Fitting a nanobody to a mixed surface on a DUF7281 protein

A surface that mixes greasy side chains with polar and charged ones poses an awkward problem: a binder has to cover the former without stranding the latter away from water. The largely helical site studied here, on a DUF7281 domain-containing protein from Variovorax, was such a surface.

The target sequence: MPYEVLLVCENLEPLLQLHEFTWLNEHVKGRPCMAIYRGGPRLFGTDAAARLLAHDDRPTLAFFDFDPKGLSMAASLPRREAVCLPPWPALREAVLAQKRTHLYTNSYQHSSAHLDAVDDASITLAWGRLRSLATGLNQEGFPR

The starting nanobody: EVQLVESGGGLVQAGGSLRLSCVASGIIVRILSMAWYRQPPGNERDWVATIFKERTKYADSVKGRFTVSRDNAKNTLYLQMNSLEPEDTATYYCWDYFLQIWGQGTLVTVSS

Co-folded model of the target and the binder:
């Protein structure tokens, strides 16, 4: 395969619009990158992504929602090099402006025990920031 | 399609032991981060234990009595439950943090 890094994306629309997220290059660093959709129950199951991750040995980039679920998936991603989020000042502003509190509350119960136990510095930092706001943001709402 | 299937539940007397299994069907994946949850009758689903890479964490109510482990070759997560108490009666679910899926659950009933 001619790529050096694997970007795993939670949602299909942001995957189709990856070029718009110019801050992603801080994580891709100009390397040949394959981007894949994690999968969903109706269109592409999670089987394809799981199968690739089980057999591929390249570093991975987690490009997921900024909410407890997204961070929990990022923590679980094999060979993860980065949690791809917009720069904190811009992310914080977008979260506060869009007020998508349900993204936080809907997945808190299923994710918080996991996130509290993780000792990965990038996850711990993002989790602390997410908890301080008690609201999240989906990828479609991320600043460009 | 990936599914998680729990087994090993049943009726056991207080002080007894059970071993639950959770098998991922459909594909072979490396289990990185998974958890056991339980739902007592009429109550919310409670966290029991998490395995993350080489680390395990437990809810205070089960610490010292329950042990989570995995067999990556069989793509199976285990929960060894010792010194069972009536308060451990619940439907036990496994959860995969990356796939974001639940199993169907296995009922554990602890009689006094």
């Amino acid at each position: 395969m001619p790529y050096e890094v694997l970007l795993v994306c939670e949602n299909l629309e942001p995957l189709l619009q990856l070029h718009e997220f110019t801050w992603l290059n801080e994580h891709v660093k100009g390397r040949p990158c394959m981007a894949i959709y994690r999968g969903g129950p109706r269109l592409f199951g999670t089987d394809a992504a799981a199968r690739l991750l089980a057999h591929d040995d390249r570093p991975t980039l987690a490009f997921f929602d900024f909410d407890p679920k997204g961070l929990s998936m990022a923590a679980s991603l094999p060979r993860r090099e980065a949690v791809c989020l917009p720069p904190w000042p811009a992310l914080r502003e977008a979260v506060l402006a869009q007020k998508r509190t349900h993204l936080y509350t809907n997945s808190y119960q299923h994710s918080s025990a996991h996130l509290d136990a993780v000792d990965d510095a990038s996850i711990t930092l993002a989790w602390g920031r997410l908890r301080s706001l008690a609201t999240g943001l989906n990828q479609e709402g991320f600043p460009r | 399609e990936v599914q998680l299937v729990e087994s090993g539940g049943g009726l056991v007397q207080a002080g007894g032991s059970l071993r639950l299994s959770c098998v991922a069907s459909g594909i072979i994946v490396r289990i990185l981060s998974m958890a056991w949850y339980r739902q007592p009758p009429g109550n919310e689903r409670d966290w029991v234990a998490t395995i993350f890479k080489e680390r395990t964490k437990y809810a205070d109510s089960v610490k010292g009595r329950f042990t989570v482990s995995r067999d990556n070759a069989k793509n199976t997560l285990y929960l060894q439950m010792n010194s069972l108490e009536p308060e451990d009666t619940a439907t036990y679910y496994c959860w995969d943090y990356f796939l974001q899926i639940w199993g169907q659950g296995t009922l554990v009933t602890v009689s006094s």

Nobody measured binding, and every structure and outcome here was computed. Residues are numbered sequentially along each chain, not by an antibody scheme. Each mutant was built from, and compared with, the best design up to that point, called the reference. CDR1, CDR2 and CDR3 are the nanobody's binding loops.

The first mutant, p.Val29Met in CDR1 with p.Leu99Gln in CDR3, was predicted to weaken binding to the target. Val29 had rested against target Ala50, whereas methionine found no lasting partner. Leu99 had touched target Thr46 and hydrogen-bonded through its backbone to target Arg38, but the more polar glutamine only grazed them. Binder Val2 also lost a hydrogen bond to target Asp47.

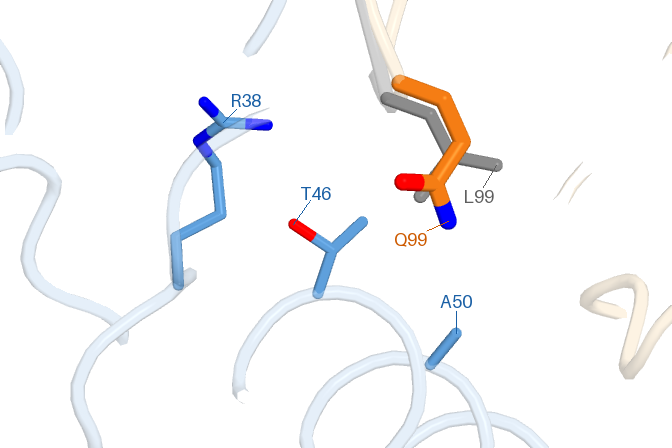
The p.Leu99Gln swap, with the old side chain in gray, the new one in orange, and target Arg38, Thr46 and Ala50 in blue. In every panel, a dashed line is a polar contact in that particular model; only those that persist from model to model count as bonds in the text.

The short version for p.Lys57Phe in CDR2 with p.Tyr97Thr in CDR3: much worse predicted binding. Lys57 had lain against target Ala117, and Tyr97 against target His114. Losing the tyrosine ring may have mattered, but the mutant could not be placed reliably, so there were no new contacts to interpret.

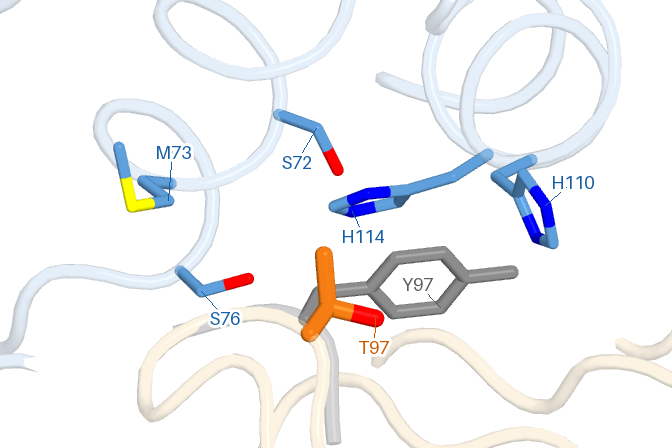
The p.Tyr97Thr swap beside target Ser72, Met73, Ser76, His110 and His114.

In the p.Phe52Leu and p.Leu99Tyr variant, the binder's modelled hold on the target was stronger. In CDR2, Leu52 met target His114 and Ala117, where phenylalanine had met Val118. Tyr99 kept the contact with target Thr46, spread over Arg38 and Gly39, and hydrogen-bonded to the Arg38 backbone. Binder Val2 also engaged target Pro41. Either swap could have improved the fit, and both entered the reference.

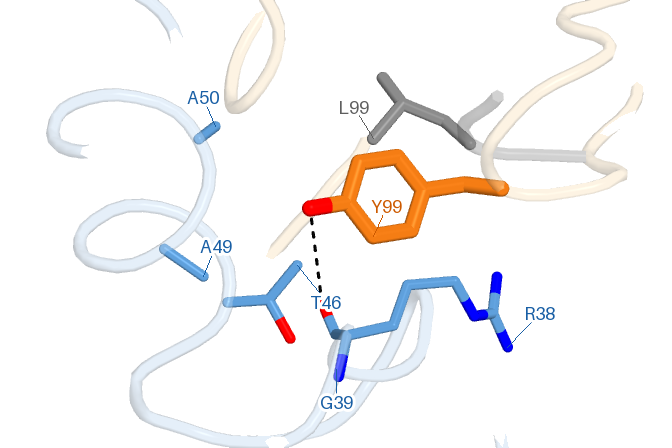
The p.Leu99Tyr swap with target Arg38, Gly39 and Thr46.

Once p.Ile31Phe and p.Tyr99Arg were in the sequence, expected affinity was about the same, and the reference stood. In CDR1, Phe31 kept isoleucine's contact with target Pro78 but not Ala54. Arg99 retained only target Thr46, and binder Val2 let go of Pro41, suggesting that those recently gained contacts were dispensable.

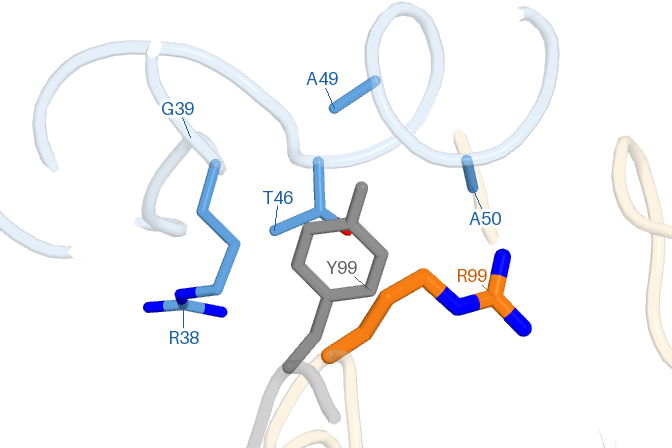
The p.Tyr99Arg swap with target Arg38, Gly39 and Thr46.

Together, p.Ser33Thr and p.Tyr99Asn were predicted to weaken binding sharply. In CDR1, Ser33 had hydrogen-bonded to target Ser76 and His114, while threonine touched both without bonding. Asn99 made a backbone hydrogen bond to target Arg38 but lacked tyrosine's packing, including the Thr46 contact that leucine and arginine had also managed. Either loss could have contributed.

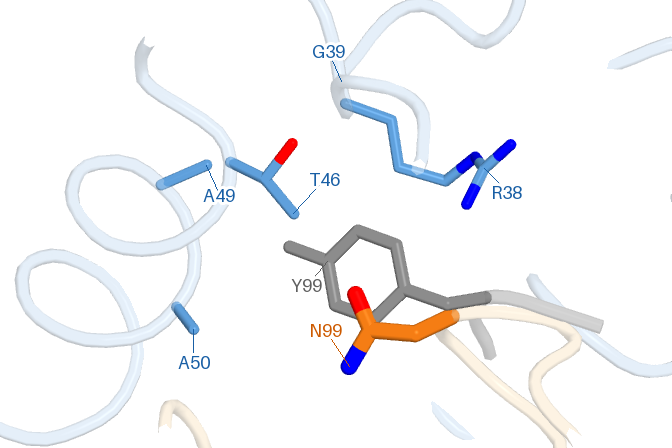
The p.Tyr99Asn swap with target Arg38, Gly39 and Thr46.

The verdict on p.Gly26Glu, p.Arg55Lys, p.Lys57Val and p.Phe98Tyr: better predicted binding, so all four were carried forward. In CDR2, Lys55 preserved arginine's hydrogen bond to the target Ala117 backbone and added a salt bridge to Asp119, a plausible source of the gain. Val57 stayed against Ala117, and CDR1 position 26 went from glancing contacts to nothing steady. In CDR3, Tyr98 sat much as phenylalanine had, among target Arg38, Leu53, Met73, Ser76 and Leu77, though without touching Phe64.

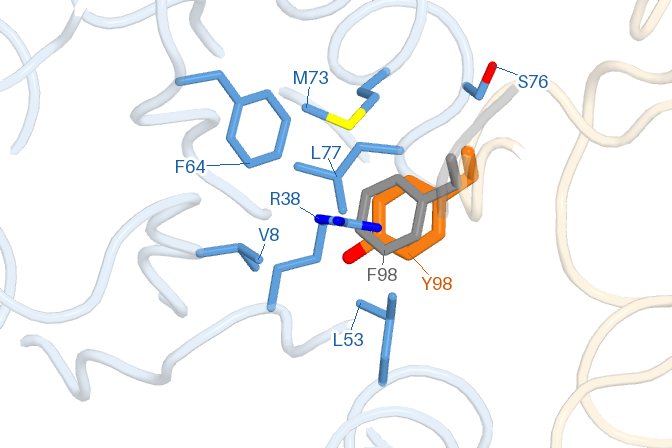
The p.Phe98Tyr swap among target Arg38, Leu53, Phe64, Met73, Ser76 and Leu77.

In the p.Ile27Asp and p.Gln100Asp variant, the computed hold was weaker. Ile27 in CDR1 had covered target Ala50 and Arg51, whereas aspartate touched Ala54 instead. In CDR3, Asp100 formed a salt bridge with target Lys69 but gave up glutamine's contact with Met73. Binder Glu26 also ended up near the similarly charged target Asp47. Lost packing and repulsion probably outweighed the new ion pair.

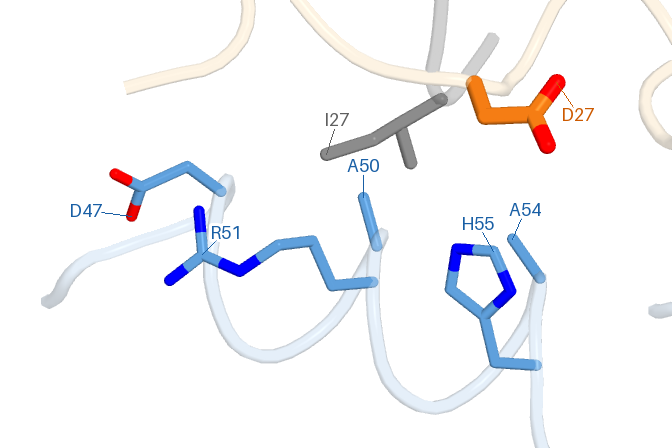
The p.Ile27Asp swap near target Asp47, Ala50, Arg51 and Ala54.

With p.Ser33His and p.Tyr98His in place, predicted affinity was far lower. His33 reproduced serine's contacts, including the hydrogen bond to target His114. His98 still reached target Leu53, Ser76 and Leu77 but lost Arg38 and Met73, its backbone bonding to Ser76 instead. A smaller, more polar ring seemed a poor match for this greasy pocket, although extra bulk at position 33 may also have cost something.

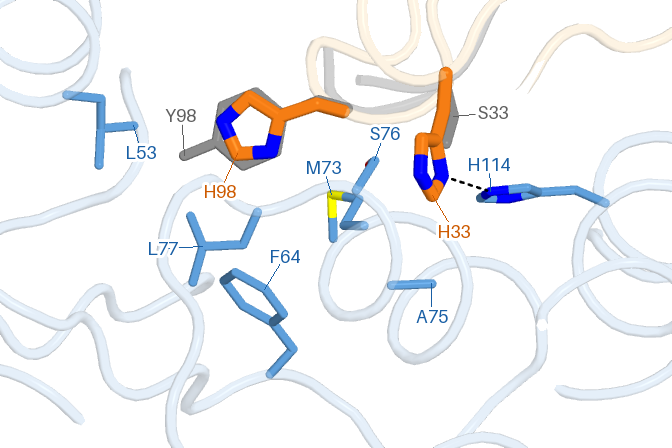
The p.Tyr98His and p.Ser33His swaps with target Leu53, Met73, Ser76, Leu77 and His114.

The pairing of p.Ile31Arg and p.Ser33Gly greatly weakened modelled binding. Ile31 had leaned on target Pro78, a natural partner for a hydrophobic side chain, while arginine settled nowhere on the target. Gly33, lacking a side chain, lost target His114 and merely brushed Ser76. Glycine may also have made CDR1 floppier.

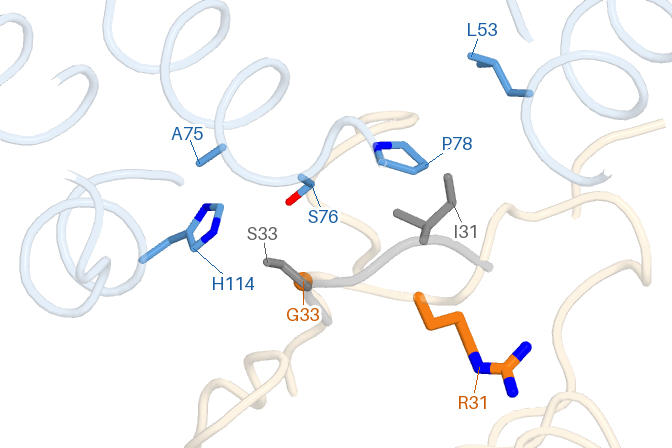
The p.Ser33Gly and p.Ile31Arg swaps with target Ser76, Pro78 and His114.

The short version for p.Arg30Lys, p.Ser33Asp, p.Lys55Asp and p.Tyr99Arg: far worse binding was expected. The nanobody shifted, and none of the new residues held a stable contact. Previously, Arg30 had bonded to target Ala54, Ser33 to target His114 and Lys55 to target Ala117 and Asp119, while Tyr99 had only skimmed the surface. Putting an acid opposite Asp119 plausibly turned attraction into repulsion, but the causes could not be separated.

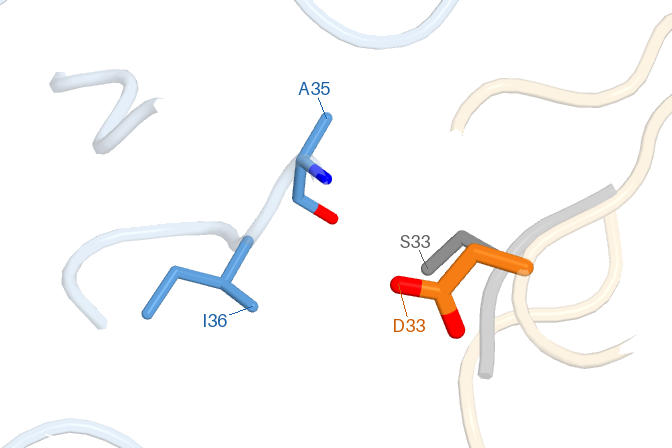
The p.Ser33Asp swap, with the old binder overlaid on the new pose, and target Ala35 and Ile36.

In the CDR3 variant carrying p.Trp95Tyr and p.Tyr98Ile, the predicted hold was much weaker. Position 95 lost only a faint contact with target His110. Ile98, however, lost the backbone hydrogen bond to target Arg38 and scarcely reached Leu53 and Pro78. Greasiness alone was apparently not enough, perhaps because a short, branched side chain could not fill the space of a flat ring.

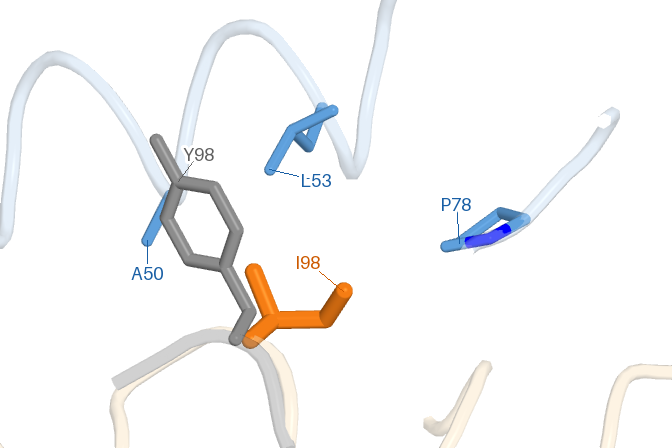
The p.Tyr98Ile swap, with the old binder overlaid on the new pose, and target Ala50, Leu53 and Pro78.

Once p.Tyr98Glu and p.Ile101Phe were introduced, computed affinity fell steeply. In CDR3, Phe101 lay against target Pro41 just as isoleucine had. Glu98 kept the backbone bond to target Arg38 but packed only against Ser76, abandoning Leu53, Met73 and Leu77. A carboxylate is costly to bury among such residues, which made it the likelier culprit.

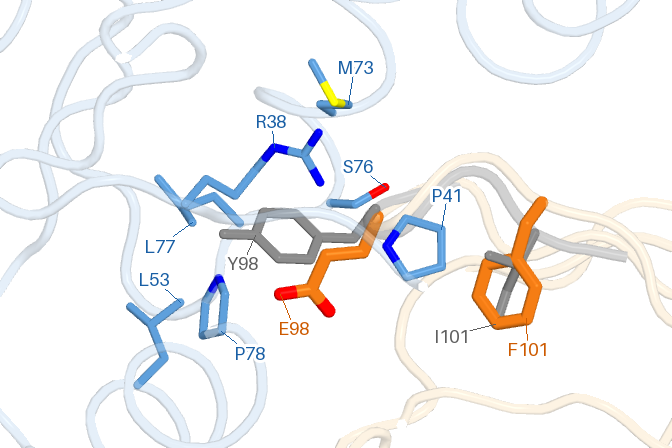
The p.Tyr98Glu and p.Ile101Phe swaps with target Arg38, Pro41, Leu53, Met73, Ser76 and Leu77.

The swaps p.Val29Ser and p.Trp95His were predicted to strengthen binding, and both joined the reference. Position 29 had no stable target contact before or after, and His95 grazed target His110 as tryptophan had. Binder Leu32 gained a contact with target Ser76, but the contacts did not really explain the improvement.

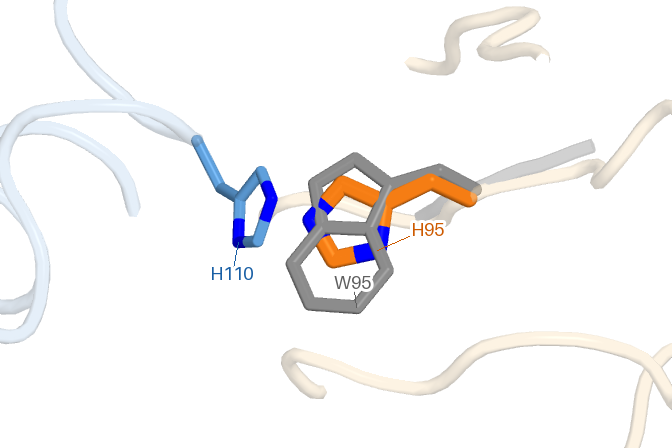
The p.Trp95His swap beside target His110.

In brief, for p.Leu32Gly with p.Tyr98Phe: likely no change in predicted binding, so the reference stayed. In CDR1, glycine gave up most of leucine's contact with target Ser76. Phe98 kept tyrosine's contacts and added target Met73, suggesting that the ring mattered more than its hydroxyl.

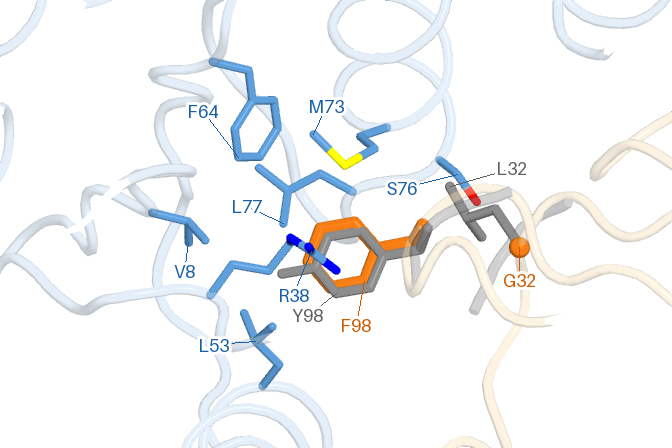
The p.Tyr98Phe and p.Leu32Gly swaps with target Arg38, Leu53, Met73, Ser76 and Leu77.

In the p.Leu32Asn and p.Tyr98Phe variant, the modelled hold was essentially unchanged, and neither swap was kept. Asn32 lost leucine's contact with target Ser76, while Phe98 filled the pocket without the backbone bond to target Arg38. Binder Ser33 traded target His114 for Ser76, so its hydrogen bond did not appear indispensable either.

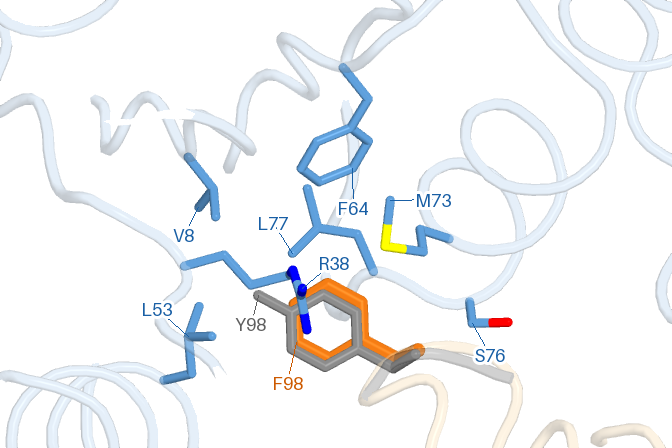
The p.Tyr98Phe swap among target Arg38, Leu53, Met73, Ser76 and Leu77.

The best design overall carried p.Gly26Glu, p.Val29Ser, p.Phe52Leu, p.Arg55Lys, p.Lys57Val, p.Trp95His, p.Phe98Tyr and p.Leu99Tyr. It was predicted to bind far better than the starting nanobody, with a confidently modelled interface.

Its sequence: EVQLVESGGGLVQAGGSLRLSCVASEIISRILSMAWYRQPPGNERDWVATILKEKTVYADSVKGRFTVSRDNAKNTLYLQMNSLEPEDTATYYCHDYYYQIWGQGTLVTVSS

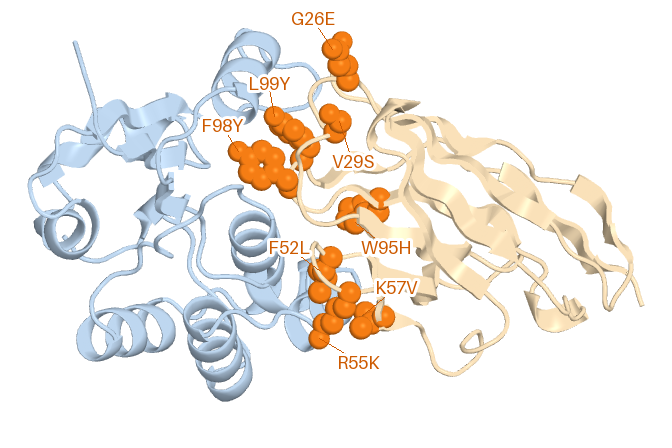
The whole final complex, with the target in pale blue, the binder in pale orange, and side chains that differ from the start as orange spheres.

Since swaps always came in groups, what this target wanted at any one position remained an inference. Most clearly, the predictions favored tyrosine or phenylalanine at binder position 98, against target Arg38, Leu53, Ser76 and Leu77. They also favored a small serine at 33 near target His114, hydrophobic isoleucine at 27 over target Ala50, and a positive residue at 55 facing target Asp119, with aliphatic side chains at 52 and 57 on Ala117. Binder Tyr97 on target His114, Gln100 on target Lys69 and Met73, and the framework aromatics Tyr37, Trp47 and Trp102 around target His110 and Ala113 supplied much of the remaining interface. Position 32 appeared tolerant.

The predictions disfavored designs that put histidine, isoleucine or glutamate at binder position 98, replaced Ser33, removed the ring at 97, placed an amide side chain at 99, or brought an acid to 27 or 55.